Side-chain substitutions in a nanobody against a Blastococcus DUF6968 protein

A binder at this site must meet an exposed strand edge, nonpolar side chains and charges of both signs, replacing each displaced water with a suitable partner. The target is a DUF6968 domain-containing protein from Blastococcus saxobsidens, and the binder is a nanobody. Every structure and outcome here is computed; none is measured.

Target sequence: MTMVQQLGQVVAERRLEAVAADGTRTPVTVLIGAPVPDPAGGGDWFCPHRVDGLGEDSAGGAFGVDSLQALLLSVHALRLGLDQRAEEASVRLEWLGLPDTGLTVPPPFLGLRPRG

Starting nanobody: EVQLVESGGGLVQPGGSLRLSCAASGRTIRIAAMAWFRQAPGQEREFVAGIIISSGSTLYADSVRGRFTNSRDNSKNTLYLQMNSLRAEDTAVYYCAAAYSFEDNLFGSEEGYNYWGQGTLVTVSS

Predicted structure:
């Protein structure tokens, strides 16, 4: 396991349910770790995250130019990863009974550098 | 902003080999993952191979496993795709992609990648 896969201090959690075609419901836990300075230096930040219970447990994260951007980009990556893994497992993800994980980050808030 | 430039495409006979390169330059955020995608005429762009930069972990599409090898030159920020035992169905435009984020299982769809090259054509034909 590389150091970028360590979750560190958990700062946020969301509990989802994976709903299979036969109606089986299984818990899925999403954890977000505190953004930390990139151990490799250079001034960037890394925000780790983890998903338990959707197939195999997984880890991921995102780099950003500051801690807030890393956090927002990590939430965005989380949503994409959840969508992909839900599709692969043929399940639907629900939060509070709704068919939406609530993890959408609108593109302007991702803080990506605009073209010149 | 990251810019990706592919090279190394061309015409090759079935059973042959070709090595693609992707040079990354410019940067506002550390790149977390890089991947190769390909698109044959009339088909959707598909994942071929990817690498998580921090760990060196690689993942391959089933259709290329055992024939293609992903590798990276750490000193040159360059991603390579060694393609061996090429088949006619490997004919496609090959795209390099990069992301500032990753999952252990790499993103298999284009939405997970933030930067794209212009593509390089590989034709496998007699």
């Amino acid at each position: 396991m590389t150091m970028v896969q360590q979750l560190g201090q958990v700062v946020a959690e969301r509990r989802l349910e994976a709903v299979a075609a036969d109606g089986t419901r299984t818990p899925v836990t999403v954890l977000i770790g505190a953004p930390v300075p990139d151990p490799a230096g250079g001034g960037d930040w890394f925000c780790p995250h983890r998903v338990d219970g959707l197939g195999e447990d997984s880890a991921g994260g995102a780099f950003g130019v500051d801690s807030l951007q890393a956090l927002l980009l990590s939430v965005h990556a989380l949503r994409l990863g959840l969508d992909q893994r839900a599709e692969e497992a043929s399940v639907r993800l629900e939060w509070l009974g709704l068919p939406d994980t609530g993890l959408t980050v609108p593109p302007p808030f991702l803080g990506l550098r605009p073209r010149g | 902003e990251v810019q990706l430039v592919e090279s190394g495409g061309g015409l090759v006979q079935p059973g042959g080999s070709l090595r693609l390169s992707c040079a990354a330059s410019g940067r506002t955020i550390r790149i977390a993952a890089m991947a190769w995608f390909r698109q044959a005429p009339g088909q959707e762009r598909e994942f071929v191979a990817g690498i998580i930069i921090s760990s060196g972990s690689t993942l391959y599409a089933d259709s290329v496993r055992g024939r293609f090898t992903n590798s990276r030159d750490n000193s040159k920020n360059t991603l390579y795709l060694q393609m061996n035992s090429l088949r006619a169905e490997d004919t496609a435009v090959y795209y390099c992609a990069a992301a500032y984020s990753f999952e252990d299982n790499l993103f298999g769809s284009e939405e997970g990648y933030n930067y794209w090259g212009q593509g390089t054509l590989v034709t496998v034909s007699s």

Numbering is sequential along each chain, not by an antibody scheme. Initially, binder CDR3 pairs backbone to backbone with target A59, G61 and F63 and reaches the helix bearing L80 and Q84, while CDR1 lies near target D38 and D44. Substitutions are always in the binder, and each variant is compared with the parent, the best design so far.

1. With I29S, S54R and D104T, predicted binding is greatly reduced. In the parent, I29 of CDR1 rests on target F63, S54 of CDR2 touches target V4, and D104 of CDR3 hydrogen-bonds to the target A59 backbone. The variant has no reliable pose, so the cause is unclear. The starting design remains the parent.

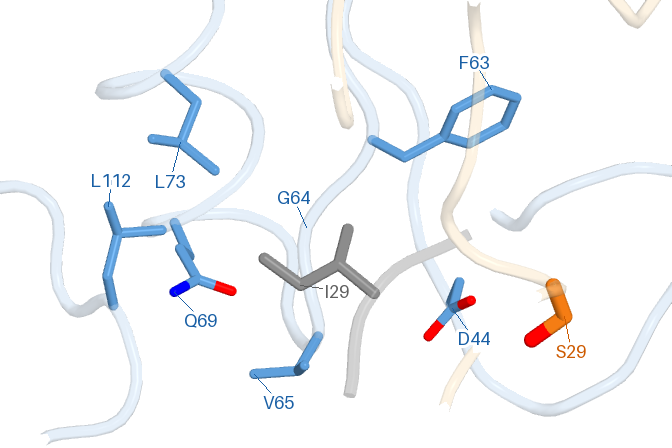
I29S overlaid on the parent's pose near target D44 and F63, with the old side chain gray, the new one orange and target residues blue. In every panel, a dashed line is a polar contact in that particular model; the text follows the consensus of the predictions, so the two can differ.

2. The pair I29S and S109T scores far below the parent and is dropped. Serine removes the hydrocarbon that covers target F63, while threonine enlarges a CDR3 residue that only grazes target Q84. Again no dependable pose emerges to show which matters.

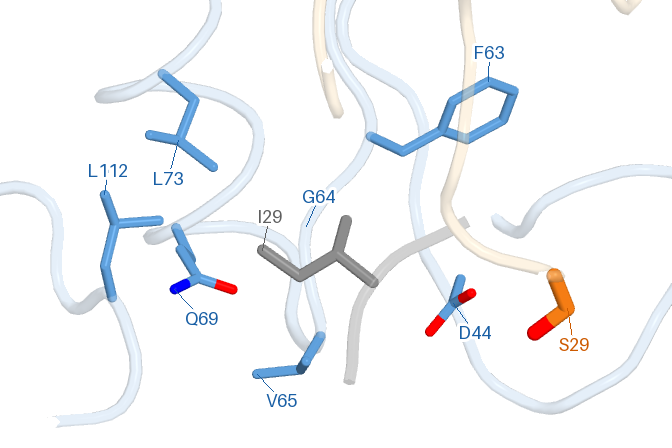
I29S overlaid on the parent's pose near target F63, G64 and V65.

3. Combining D104T and S109T gives a variant predicted to bind worse, and it is set aside. T104 keeps the hydrogen bonds to target A59 and adds packing on target M3, but T109 finds no steady partner. The pose shifts and binder I29 leaves target F63, which may outweigh the local gain.

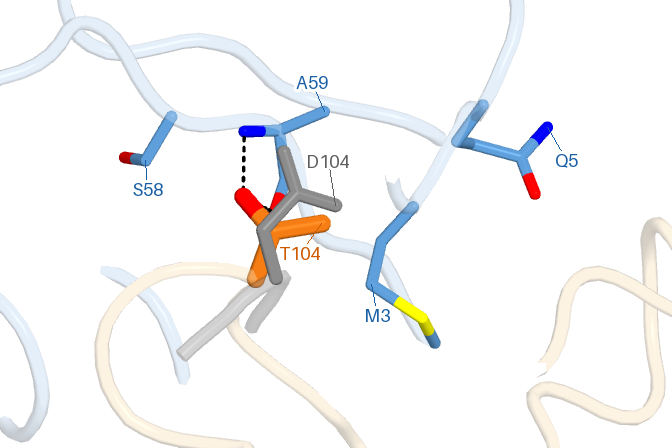
D104T beside target M3 and A59.

4. When I29S, S54R and N114L are combined, predicted binding is improved. S29 exchanges packing on target F63 for a hydrogen bond to target D44. R54 leaves target V4 to lie on F63 and form a salt bridge with D38, while binder R30 moves its salt bridge from D38 to D44. Pairing each acid with an arginine plausibly helps. Yet variant 1 also carries I29S and S54R, so context matters, and CDR3 position 114, without steady contact before or after, does not explain the difference. This variant becomes the parent.

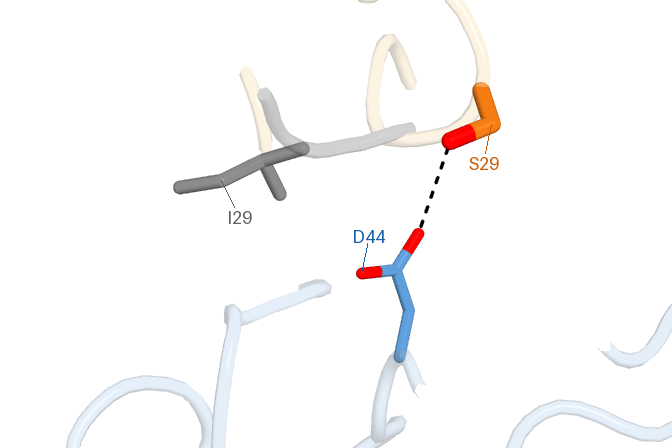
I29S beside target D44.

5. The CDR3 set Y100N, E103A and L114I underperforms badly in silico and is discarded. N100 keeps its backbone bond to target F63 but loses the ring's packing on target L73. A103 is too short and nonpolar to replace glutamate's hydrogen bond to target H49. New contact between I114 and target L112 apparently cannot compensate.

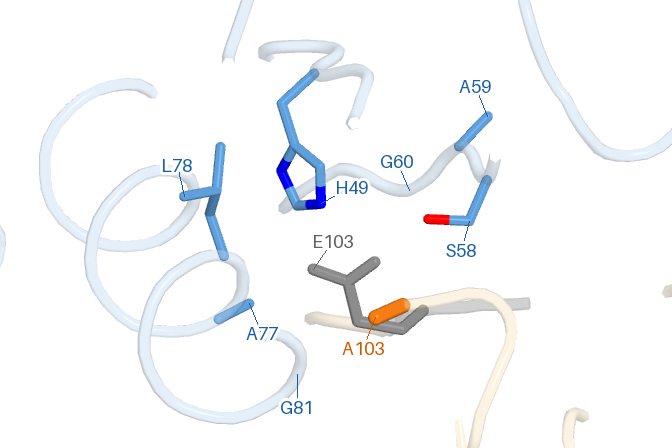
E103A among target H49, A77 and G81.

6. With R30V, N105L and E110L, the design is predicted to bind far worse, and the parent stays. Valine can neither form R30's salt bridge with target D44 nor match its reach along F63, G64 and V65. CDR3 residues N105 and E110 have little or no target contact, making R30V the likeliest cause, although no trustworthy pose confirms this.

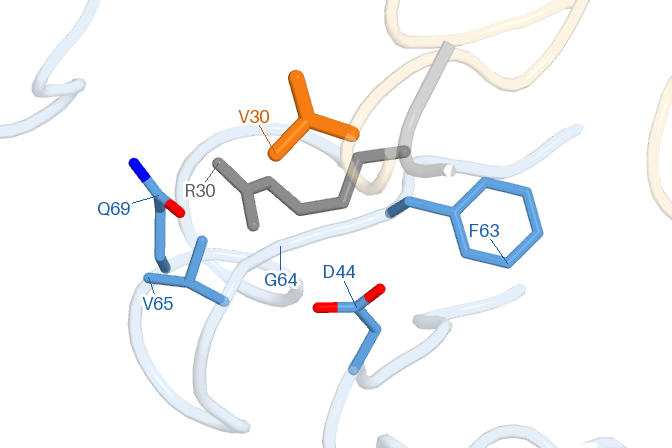
R30V near target D44, F63 and V65.

7. Substituting R54D and F107M greatly reduces predicted binding, and neither is kept. Aspartate at 54 would face target D38 with a like charge, and methionine removes the CDR3 ring that lies on target A77 and L80. Either could be costly; the pose is too uncertain to tell.

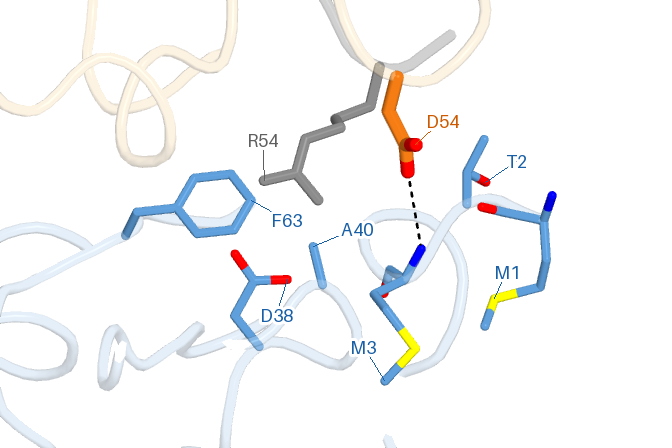
R54D near target D38 and F63.

8. The CDR3 pair S109T and G112A outperforms the parent in silico. Where serine only grazes target Q84, T109 hydrogen-bonds to it and packs on target L80, a good use of a side chain with both hydroxyl and methyl groups. Binder A112, like glycine, merely brushes L80, though it may stiffen the loop. S109T also appears in variants 2 and 3, so any benefit seems to depend on its surroundings. Both substitutions pass into the new parent.

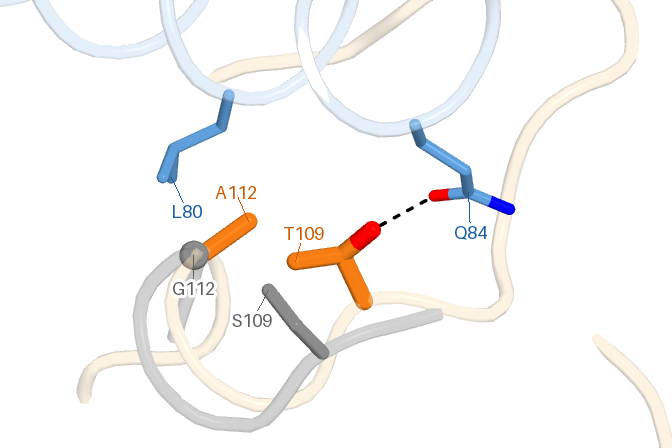
S109T and G112A beside target L80 and Q84.

9. A variant with S29K, R54V and L106Q scores far below the parent and is rejected. K29 loses the hydrogen bond to target D44, despite its complementary charge. V54 touches target V4 but gives up D38 and F63. In CDR3, Q106 keeps leucine's helix contacts and adds a hydrogen bond to the target G81 backbone, so the losses at the acidic patch seem the likelier cause.

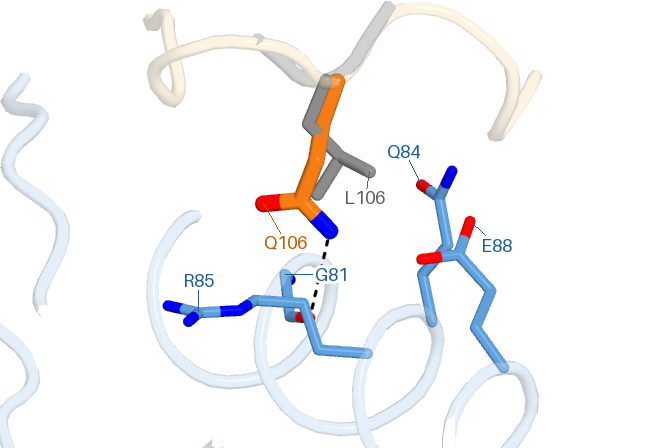
L106Q against target G81, Q84 and R85.

10. With D104T and L106I, predicted binding is improved. T104 retains aspartate's contacts with target A59 and R85 and adds a hydrogen bond to the A59 backbone. I106 stays on target Q84 and R85 but releases G81. These β-branched residues may steady the loop, although D104T accompanies poorer results in variants 1 and 3 and cannot be credited alone. This design is now the parent.

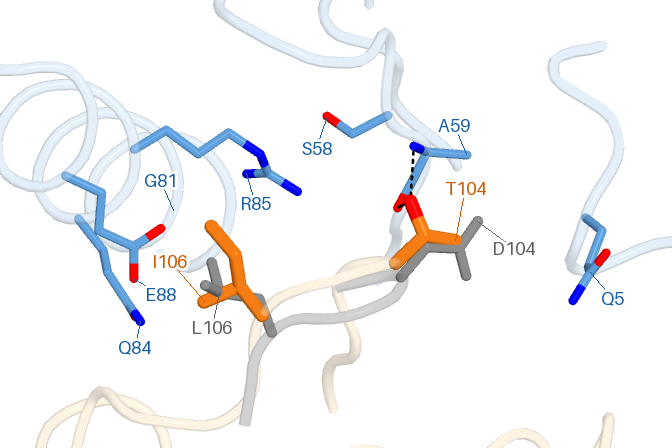
D104T and L106I near target A59, Q84 and R85.

11. The substitutions R30Y and F102L are predicted to make binding much worse, and the parent is retained. Y30 covers the same target residues as arginine but cannot form the D44 salt bridge. In CDR3, L102 loses phenylalanine's packing on target V4, F46, G60 and G61 and its backbone bond to G61, touching Q5 and F63 instead as the pose shifts. A flat ring probably suits this glycine-rich surface better.

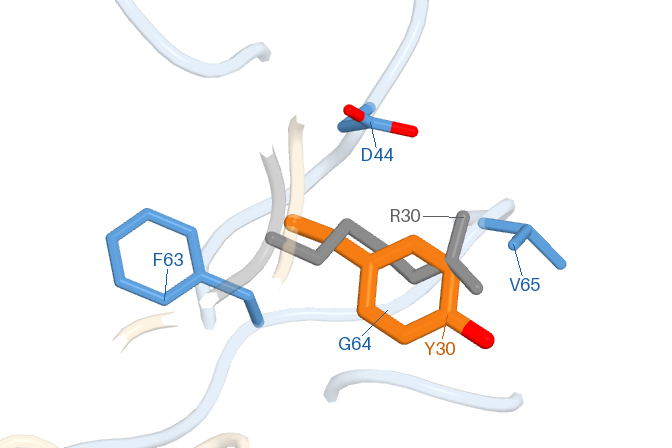
R30Y against target D44, F63, G64 and V65.

12. Together, R30K, Y100F and T104S underperform by a wide margin in silico and are not adopted. K30 keeps arginine's packing but not its salt bridge to target D44. F100 moves from target L112 to L73, and S104 loses packing on target A59 and the bond to R85. Chemically conservative substitutions can thus alter several contacts at once.

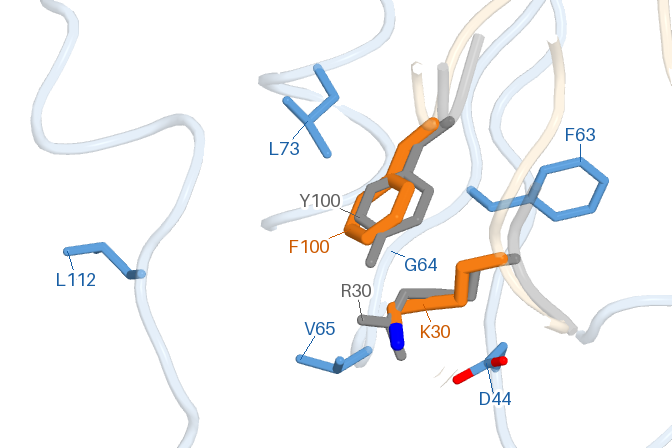
R30K and Y100F near target D44, F63, L73 and L112.

13. For R54W, Y100M and E111L, predicted binding is sharply reduced, leaving the parent in place. W54 lies on target V4 and Q5, abandoning D38 and F63. M100 trades target L112 for packing on F63 and L73, while CDR3 residue L111 touches target L80 as glutamate does. The pose shifts and CDR1 loses contacts, suggesting that added hydrophobicity cannot replace the charge pair.

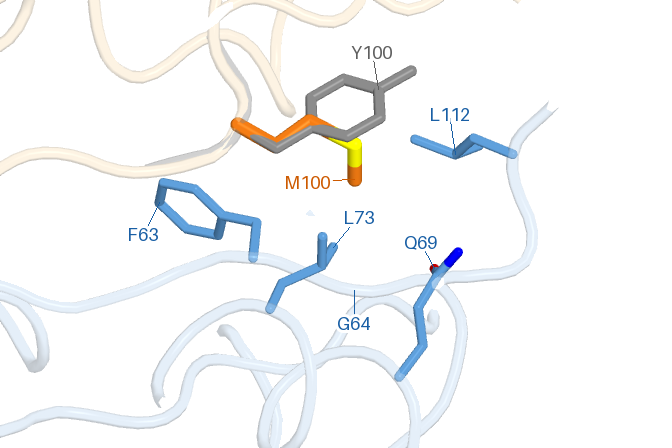
Y100M among target F63, L73 and L112.

14. Introducing G108T, T109N and E111S leaves predicted binding essentially unchanged, and the parent is kept. N109 loses threonine's packing on target L80 and its hydrogen bonds to Q84, and S111 only skims L80. However, T108 now hydrogen-bonds to Q84, which glycine hardly reaches. One CDR3 position appears able to stand in for its neighbor.

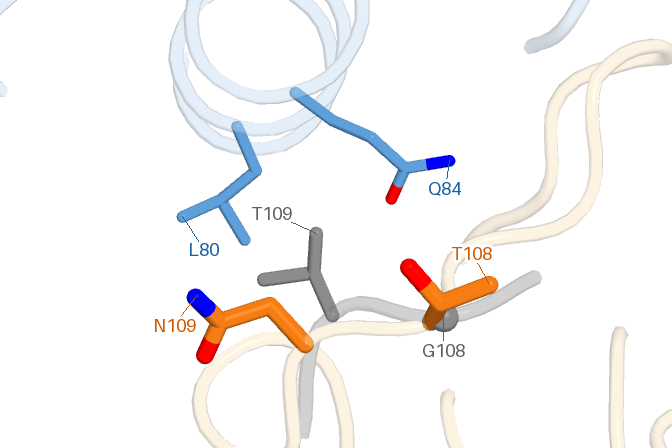
G108T and T109N beside target L80 and Q84.

15. The variant carrying R54N and L114F scores far below the parent and is not carried forward. Short, neutral N54 loses target D38 and V4 and scarcely reaches F63. F114 adds target L73 to leucine's contact with L112, but binder F102 stops packing on target G61. The lost salt bridge is again a plausible cause, though not an isolated one.

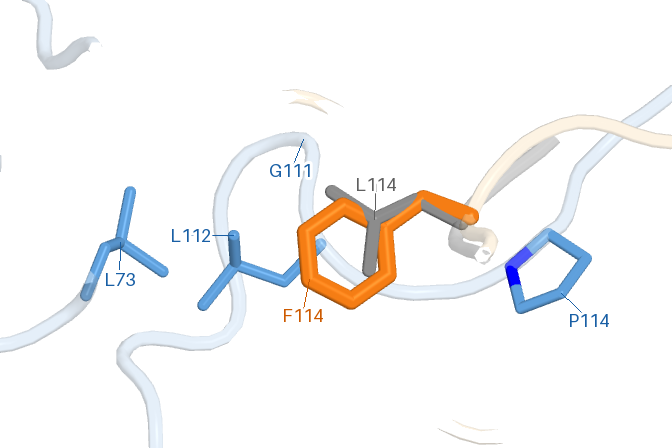
L114F near target L73 and L112.

16. With F102D, E103M and I106V, the nanobody is predicted to bind far worse, and the parent stands. Aspartate puts a charge where a ring covers target V4 and F46. Methionine cannot reproduce E103's hydrogen bond to target H49 or its salt bridge with R85, and valine shortens the side chain lying on Q84 and R85. No credible pose is available to test these explanations.

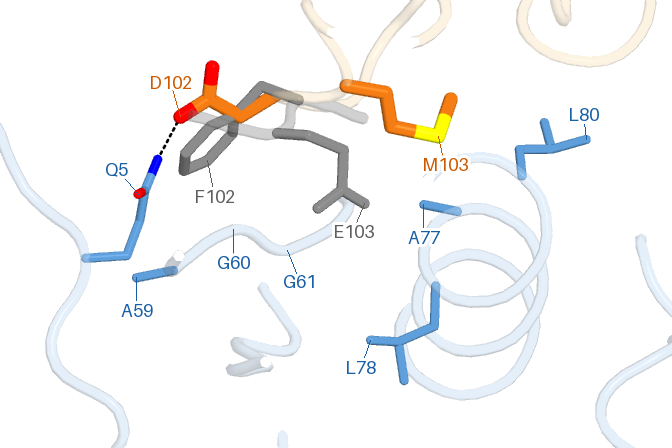
F102D and E103M near target G60, G61 and A77.

Variant 10 is the best design overall. It carries I29S, S54R, D104T, L106I, S109T, G112A and N114L, has a confidently modelled interface, and is predicted to bind far better than the start.

Final nanobody: EVQLVESGGGLVQPGGSLRLSCAASGRTSRIAAMAWFRQAPGQEREFVAGIIIRSGSTLYADSVRGRFTNSRDNSKNTLYLQMNSLRAEDTAVYYCAAAYSFETNIFGTEEAYLYWGQGTLVTVSS

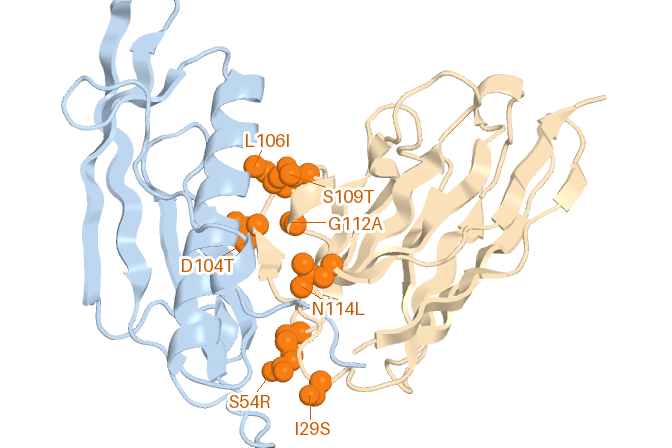
The final complex, with the target pale blue, the binder pale orange and side chains that differ from the start as orange spheres.

The predictions favor a CDR3 that pairs its backbone with target A59, G61 and F63 through binder positions 104, 102 and 100. The preferred side chains are tyrosine at 100, phenylalanine at 102 over target V4 and F46, glutamate at 103 for target H49 and R85, and threonine at 104. Along the target helix, they favor an aliphatic residue at 106 and a hydrogen-bonding partner for Q84 at 109 or 108. At the acidic patch, they favor arginines at binder 30 and 54 for target D44 and D38, supported by serine at 29.

They argue against replacing either arginine once these pairs form, removing the rings at 100 and 102, or making 103 nonpolar. Because every variant combines substitutions, these preferences are inferences and apply best to the whole set.